Mutating a minibinder against alanine--tRNA ligase

The target is alanine--tRNA ligase, the enzyme that attaches alanine to its tRNA, and the sequence used here may be a single domain of it. The binding site is a set of strands with neighboring helices and loops, where isoleucine and valine side chains lie among many charged ones.

Target sequence: MFKGGLADHAEATTSLHTATHLLQAALRKALNDDGIAQKGSNITAERLRFDFSFPRKLTREELDETERLVNEAIERDLPVTCDEMTVDEAKAKGAIGLFESKYGSRVKVYTMGDFSCEICGGPHAERTGSLGKFKIIKEEASSAGVRRIKAVLIK

The starting binder, 70 residues long: SRRERLLSLREKLKNVFEDIDLEYFFGSSKENKAVYLIWIVQVGQRRGIEISKEEAFEVLQMIYEEYKKQ

Predicted starting complex, target first:
């Protein structure tokens, strides 16, 4: 059924936004690399595109494990919670994200169970179980040292 | 004709079909192929473009055959 409204678009982009956080956490686990940093993101109602620092093409096995971890987190129906705190508090909590240090700056931190913790303005789904099935559709070079994953949610 | 319809769908959803790794898709299980096809249908529905799983598969096959001739 076609739904051509802002509500349908917003729901789809919100779900994909939440999936991007699961993807980043899953990549760090699957590649055993806590140094992976987001280098860009573009989300439409149809798919997410996530650019990240990594020095080589991912293997099929690594992509499959990443996909499995995200779907596992979705199947666990993790709560998605938001807390406002200072940048220093977010760092102490181990939140991933772009830190632009201003003394006393406050940020939103979204936590998805024990799986993901990131600085992000939102919005996000309330629970991971509502996202649907996650599928990586393509992995490619974006630039030197930067990989790009395109992924989707199937409902 | 059927071919004219498939070419029209291919053009209308060009960026969707271009985002699929054809070697992986055709080398994957029936279950994995189905996931991609459902996604293509889902995108079509969102854009107001009617496309079946069967038509999506045929378009992918058309593109892949062109690729293999290179």
């Amino acid at each position: 059924m076609f739904k051509g409204g802002l509500a349908d678009h917003a729901e789809a982009t919100t779900s994909l936004h939440t999936a991007t956080h699961l993807l980043q956490a899953a990549l760090r686990k699957a590649l055993n690399d806590d140094g992976i940093a987001q280098k860009g993101s573009n989300i439409t109602a149809e798919r997410l595109r996530f650019d990240f620092s990594f020095p080589r093409k991912l293997t099929r096995e690594e992509l499959d494990e990443t996909e499995r971890l995200v779907n596992e987190a979705i199947e666990r129906d993790l709560p998605v919670t938001c807390d406002e705190m200072t940048v220093d508090e977010a760092k102490a909590k181990g939140a991933i994200g772009l830190f632009e240090s201003k003394y006393g700056s406050r940020v939103k931190v979204y936590t998805m169970g024990d799986f993901s913790c990131e600085i992000c303005g939102g919005p996000h789904a309330e629970r991971t179980g509502s996202l649907g099935k996650f599928k990586i559709i393509k992995e490619e070079a974006s630039s030197a040292g930067v990989r790009r994953i395109k992924a989707v949610l199937i409902k | 004709s059927r071919r004219e319809r498939l070419l029209s769908l291919r053009e209308k959803l060009k960026n969707v079909f271009e985002d699929i790794d054809l070697e992986y898709f055709f080398g994957s299980s029936k279950e994995n192929k189905a996931v991609y096809l459902i996604w293509i249908v889902q995108v079509g529905q969102r854009r107001g473009i009617e496309i079946s799983k069967e038509e999506a598969f045929e378009v992918l096959q058309m593109i892949y055959e062109e690729y293999k001739k290179q």

All the structures and effects on binding described here are computed predictions, and none comes from a bench experiment.

The binder initially meets the target mainly through helix 3, where V35, Y36, I38 and W39 cover a patch formed by target K133, K135, I137, V152 and I154. Helices 1 and 2 add further contacts. Each round mutates the parent sequence, meaning the best design so far, and is judged against it.

Round 1 combines W39P, R46K and G48A. In helix 3, W39 lies against target I137, V152 and I154 and hydrogen bonds to the backbone of target E46, while R46 forms a salt bridge with target D8 and touches target A45. G48, in a loop, has no steady partner. The modelled interface deteriorates sharply, and the variant is dropped. It cannot be placed reliably on the target. Proline both removes a large nonpolar ring and tends to break helices, so W39P is the likeliest cause, though it is not tested alone.

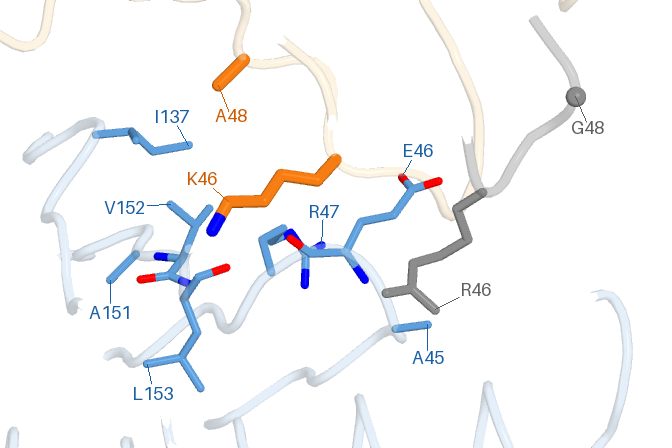
R46K and G48A laid onto the parent's pose near target A45, E46 and V152, with old side chains gray, new ones orange and target residues blue. Throughout, dashed lines are the polar contacts of just the one model drawn; some don't hold up in repeat predictions, and the text doesn't count them.

Round 2 tries E18R, Q42M and R46D. E18 in helix 1 has a backbone hydrogen bond with target K138, Q42 in helix 3 bonds to the backbone of target L153 and K155, and R46 pairs with target D8. The set is predicted to be tolerated, without displacing the parent. R18 only grazes target K138, and M42 rests on target I154, which binder I38 no longer does. D46 hydrogen bonds to target H9 but sits near the like charge of target E46. Gains and losses may roughly cancel.

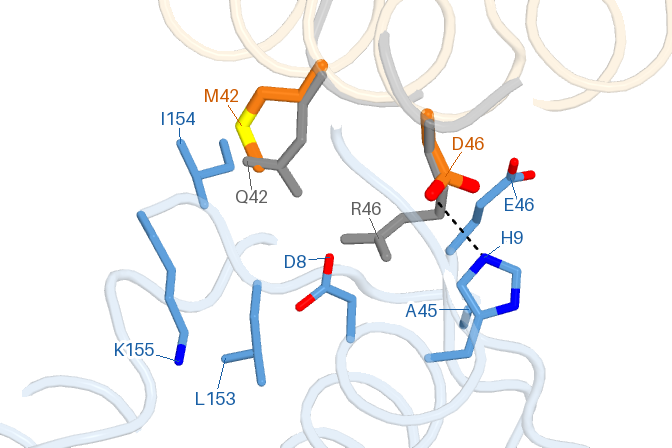
R46D and Q42M with target D8, H9, E46 and I154.

Round 3 pairs Y24E with Q42I. Y24 in helix 2 leans on target R60, and Q42 holds the backbone at the target's C-terminal end. Computed binding goes down, so the parent stays. E24 still touches target R60 and adds a salt bridge to target K135, but I42 finds no lasting contact and binder R46 leaves target A45. The new charge pair apparently cannot repay the loss of the ring, the glutamine's hydrogen bonds, or both.

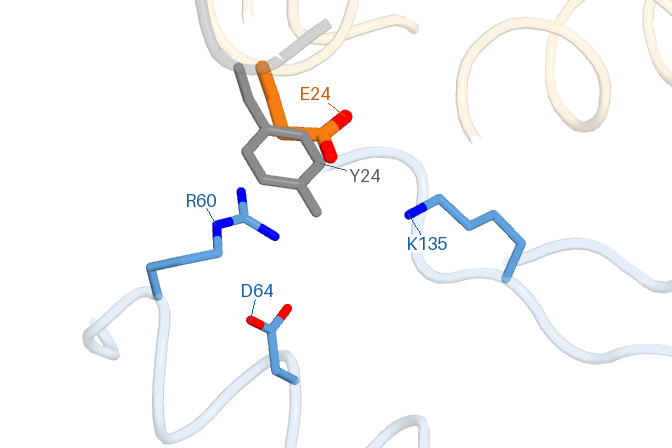
Y24E with target R60, D64 and K135.

Round 4 introduces D19Y and Q42E. D19 in helix 1 forms a salt bridge with target K150, and Q42 bonds to the target backbone. The pair is predicted to be severely damaging and is discarded, with no dependable bound arrangement to inspect. Either mutation could be responsible, since tyrosine lacks the charge that complements lysine, and glutamate cannot donate a hydrogen bond as glutamine does.

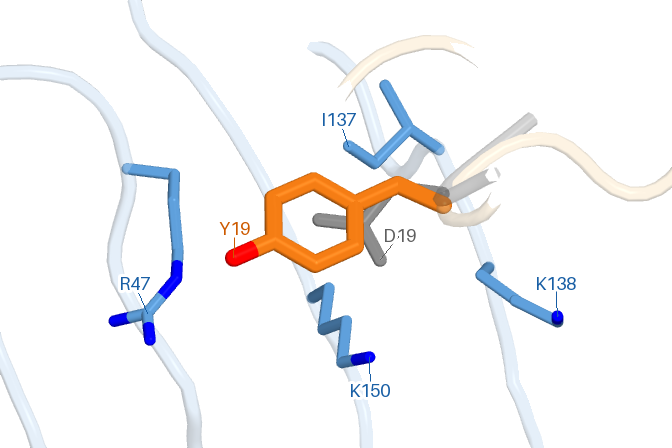
D19Y with target R47, K138 and K150.

Round 5 makes the single mutation Q45M, at a helix 3 position that just brushes target F2. Computed binding is essentially unchanged, and the parent is retained. M45 settles against target F2, while the hydrogen bonds from binder E18 to target K138 and from binder W39 to target E46 disappear, perhaps offsetting the new nonpolar contact.

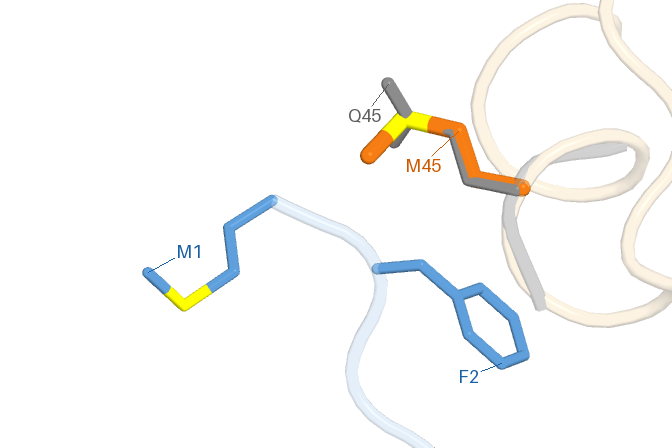
Q45M with target M1 and F2.

Round 6 brings V35A, Q45E and Q61E. V35 sits against target K133 and K135, Q45 skims target F2, and Q61 in helix 4 has no regular contact. The modelled interface improves, and this variant becomes the parent sequence. A35 only lightly touches target K135 and I154, neither glutamate engages the target steadily, and binder W39 loses its hydrogen bond to target E46. These contacts do not explain the gain, and no single mutation can be credited.

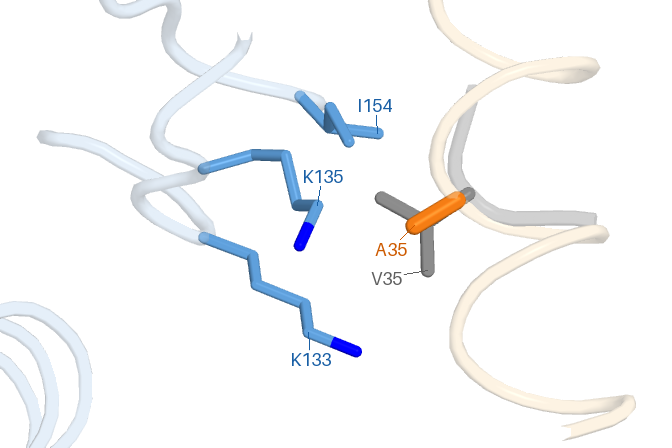
V35A with target K133, K135 and I154.

Round 7 tests N32K and Q42Y in helix 3. N32 hydrogen bonds to target K135, and Q42 to the backbone of target L153 and K155. Computed binding goes down steeply, and neither mutation is kept. K32 forms salt bridges with target D64 and E67, and backbone hydrogen bonds appear with target I137 and R60. However, Y42 scarcely reaches target A12 and A45, and binder W39 comes away from target I154. A looser hold on the target's C-terminal end may outweigh the added polar contacts.

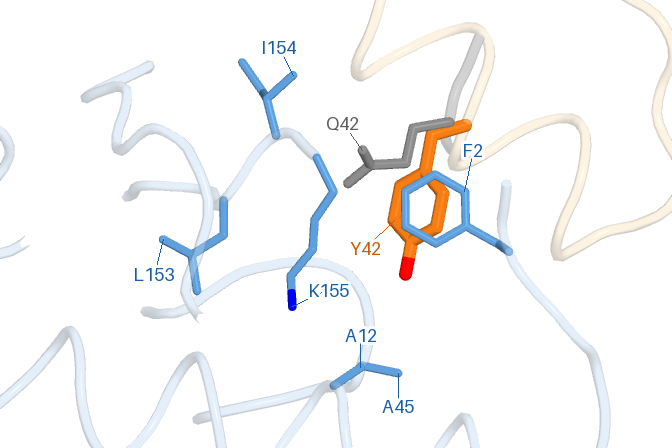
Q42Y with target A12, A45, L153 and K155.

Round 8 replaces two helix 3 arginines through R46K and R47N. R46 pairs with target D8, and binder R47 with target E46. The modelled interface deteriorates badly, leaving the parent in place. No trustworthy pose emerges. Because round 2 tolerated a charge reversal at position 46, losing the salt bridge from position 47 is a plausible cause, although lysine at 46 is not cleared.

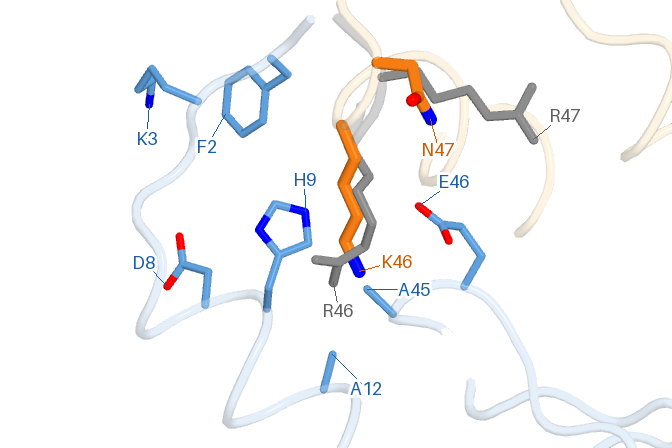
R46K and R47N with target D8, A45 and E46.

Round 9 applies E18L and V43P. In this parent, E18 makes only glancing contact with target K138, as V43 does with target E46. The combination is predicted to be highly damaging and is set aside. The binder has no reliable placement. With so little direct contact at stake, a proline distorting helix 3 is the natural suspect.

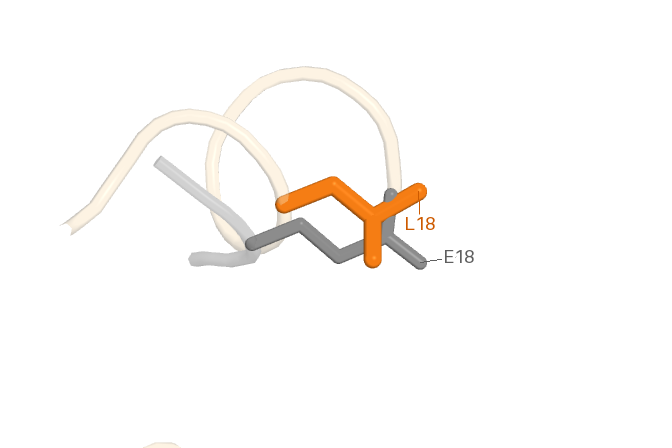
E18L, with no target residue near enough to draw.

Round 10 isolates Y24F, removing the hydroxyl from the ring that lies on target R60. Computed binding goes down, so tyrosine remains. F24 keeps the contact with target R60, and binder W39 even regains its bond to target E46. The contacts offer no clear explanation, but the hydroxyl may suit these charged surroundings better than a bare ring.

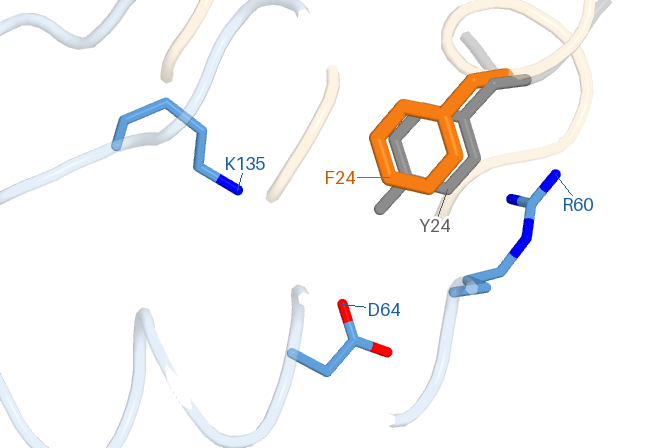
Y24F with target R60, D64 and K135.

Round 11 combines A35L and I38M in helix 3. A35 hardly reaches target K135 and I154, while I38 rests on target I154. The pair is predicted to be advantageous, and both enter the parent sequence. L35 now spans target K133, K135 and I154, and M38 maintains the contact with target I154. Leucine probably fills space along the nonpolar stems of the lysines, though methionine's share cannot be separated.

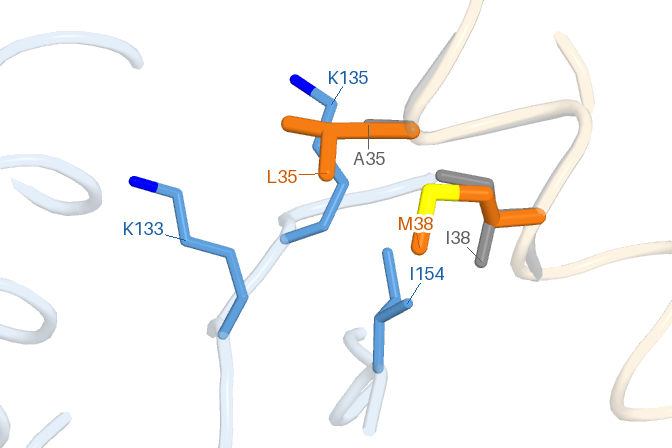
A35L and I38M with target K133, K135 and I154.

Round 12 tries W39F, E45F and R47Y. W39 covers target I137, V152 and I154, E45 grazes target K3, and binder R47 has its salt bridge to target E46. The modelled interface deteriorates greatly, and the variant is rejected. F39 retains target V152 and I154 but misses I137, F45 remains marginal, and Y47 touches target H9 and hydrogen bonds to target E46. The smaller ring at 39 and the missing charge at 47 are both credible reasons.

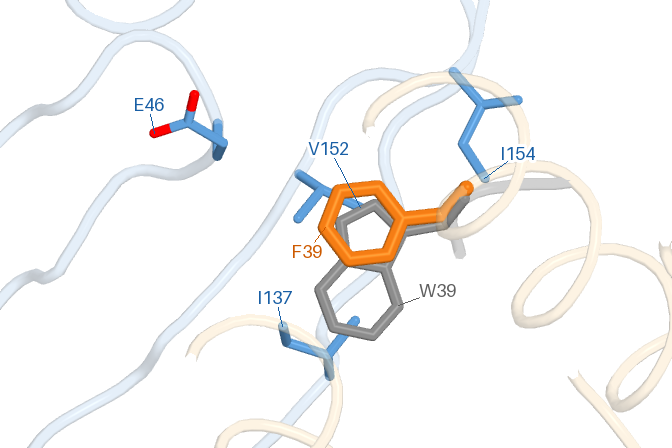
W39F with target E46, I137, V152 and I154.

Round 13 makes Y36M alone, where the helix 3 tyrosine lies over target K135 and I137. Computed binding goes up, and M36 is carried forward. Methionine touches the same residues, but contacts shift elsewhere. Binder D21 gains a backbone-to-backbone hydrogen bond with target I137, E18 a backbone bond with target K138, and D19 a salt bridge with target R47. Meanwhile, binder N32 loses its bond to target K135, W39 its contact with target I154, and binder R47 its close packing against target E46. The slimmer, flexible side chain may let helix 1 and the following loop settle against the target strand.

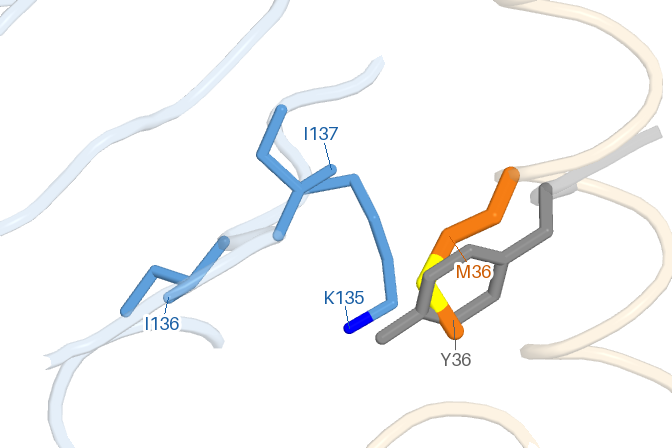
Y36M with target K135, I136 and I137.

Round 14 tests K69A in helix 4, where the lysine has no consistent target partner. The mutation is predicted to be neutral and is not adopted. Alanine has no partner either, as expected for a position outside the interface.

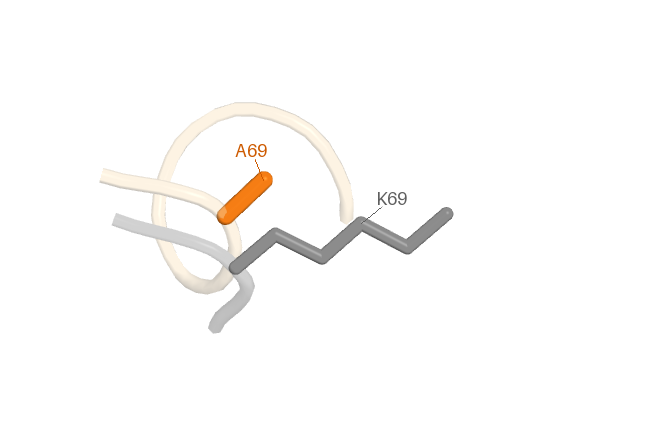
K69A, with no target residue within drawing range.

Round 15 joins S28H to R46Y. S28, in a loop, hydrogen bonds to target R60, and R46 now simply rests against target A45. The modelled interface deteriorates, and the parent stands. H28 bonds to target K135 instead, and Y46 lies on target H9. Binder G27 and N32 gain hydrogen bonds, but D19 loses its salt bridge to target R47 and Y24 its backbone bond to target R60. This rearrangement seems a poor trade, and either mutation could drive it.

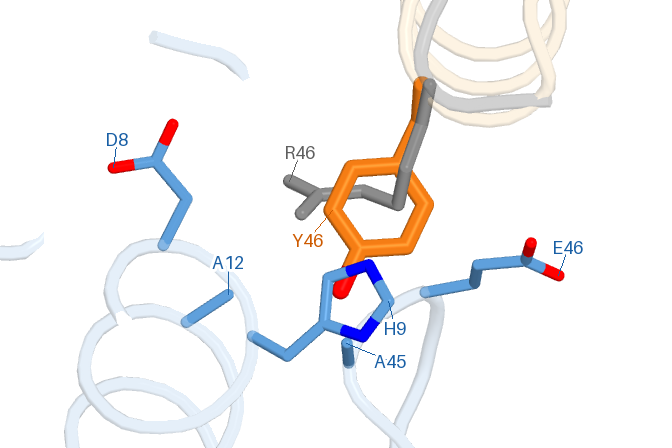
R46Y with target D8, H9 and A45.

Round 16 makes E50D, shortening a loop residue that does not steadily touch the target. Computed binding holds level, and the parent is unchanged. D50 likewise stays clear, so keeping the charge on a shorter side chain probably matters little.

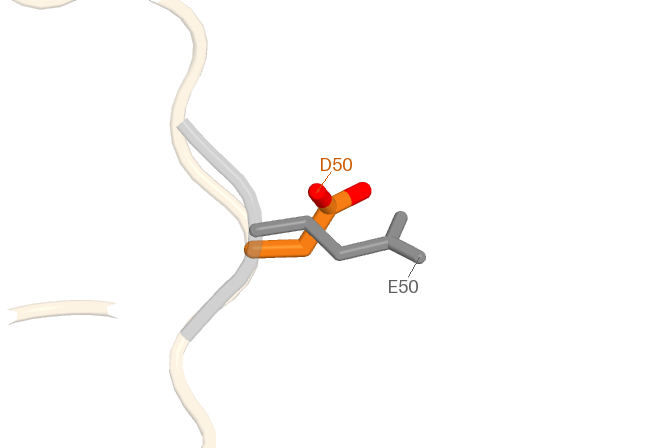
E50D, with no target residue close enough to show.

The best design carries V35L, Y36M, I38M, Q45E and Q61E relative to the start. It is predicted to bind far better than the starting design, and its interface is modelled with confidence.

Its sequence: SRRERLLSLREKLKNVFEDIDLEYFFGSSKENKALMLMWIVQVGERRGIEISKEEAFEVLEMIYEEYKKQ

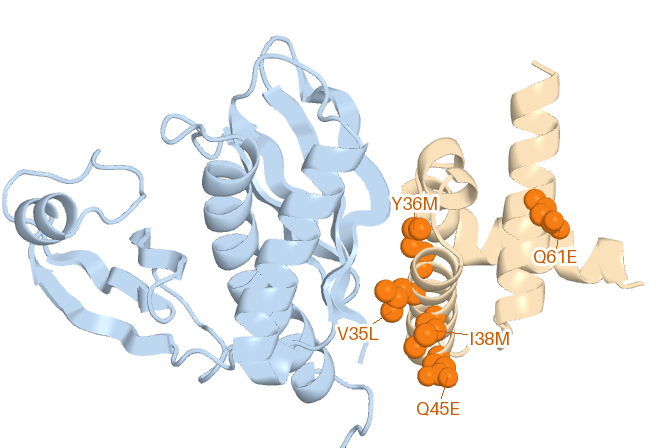
The whole final complex, with the target pale blue, the binder pale orange and side chains that differ from the start as orange spheres.

The predictions favor an intact helix 3 that lays nonpolar side chains across the target's strands. Leucine at 35 and methionine at 38 together suit target K133, K135 and I154, methionine does better than tyrosine at 36, and tryptophan at 39 reaches target I137 and V152. Tyrosine is preferred to phenylalanine at 24, where in the best design it lies on target R60 and hydrogen bonds to target K135.

Around this core, the predictions favor matched polar partners: an acidic residue at 19 for target R47 and K150, backbone pairing between position 21 and target I137, glutamine at 42 for the backbone of target L153 and K155, and arginine at 47 for target E46. The preferences at 19, 39, 42 and 47 are inferred from combined mutations, and methionine at 42 is tolerated in one such set. The changes to avoid are prolines in helix 3, a smaller residue at 39, and loss of the charges at 19 and 47, since every variant containing one of them is predicted to bind much less well.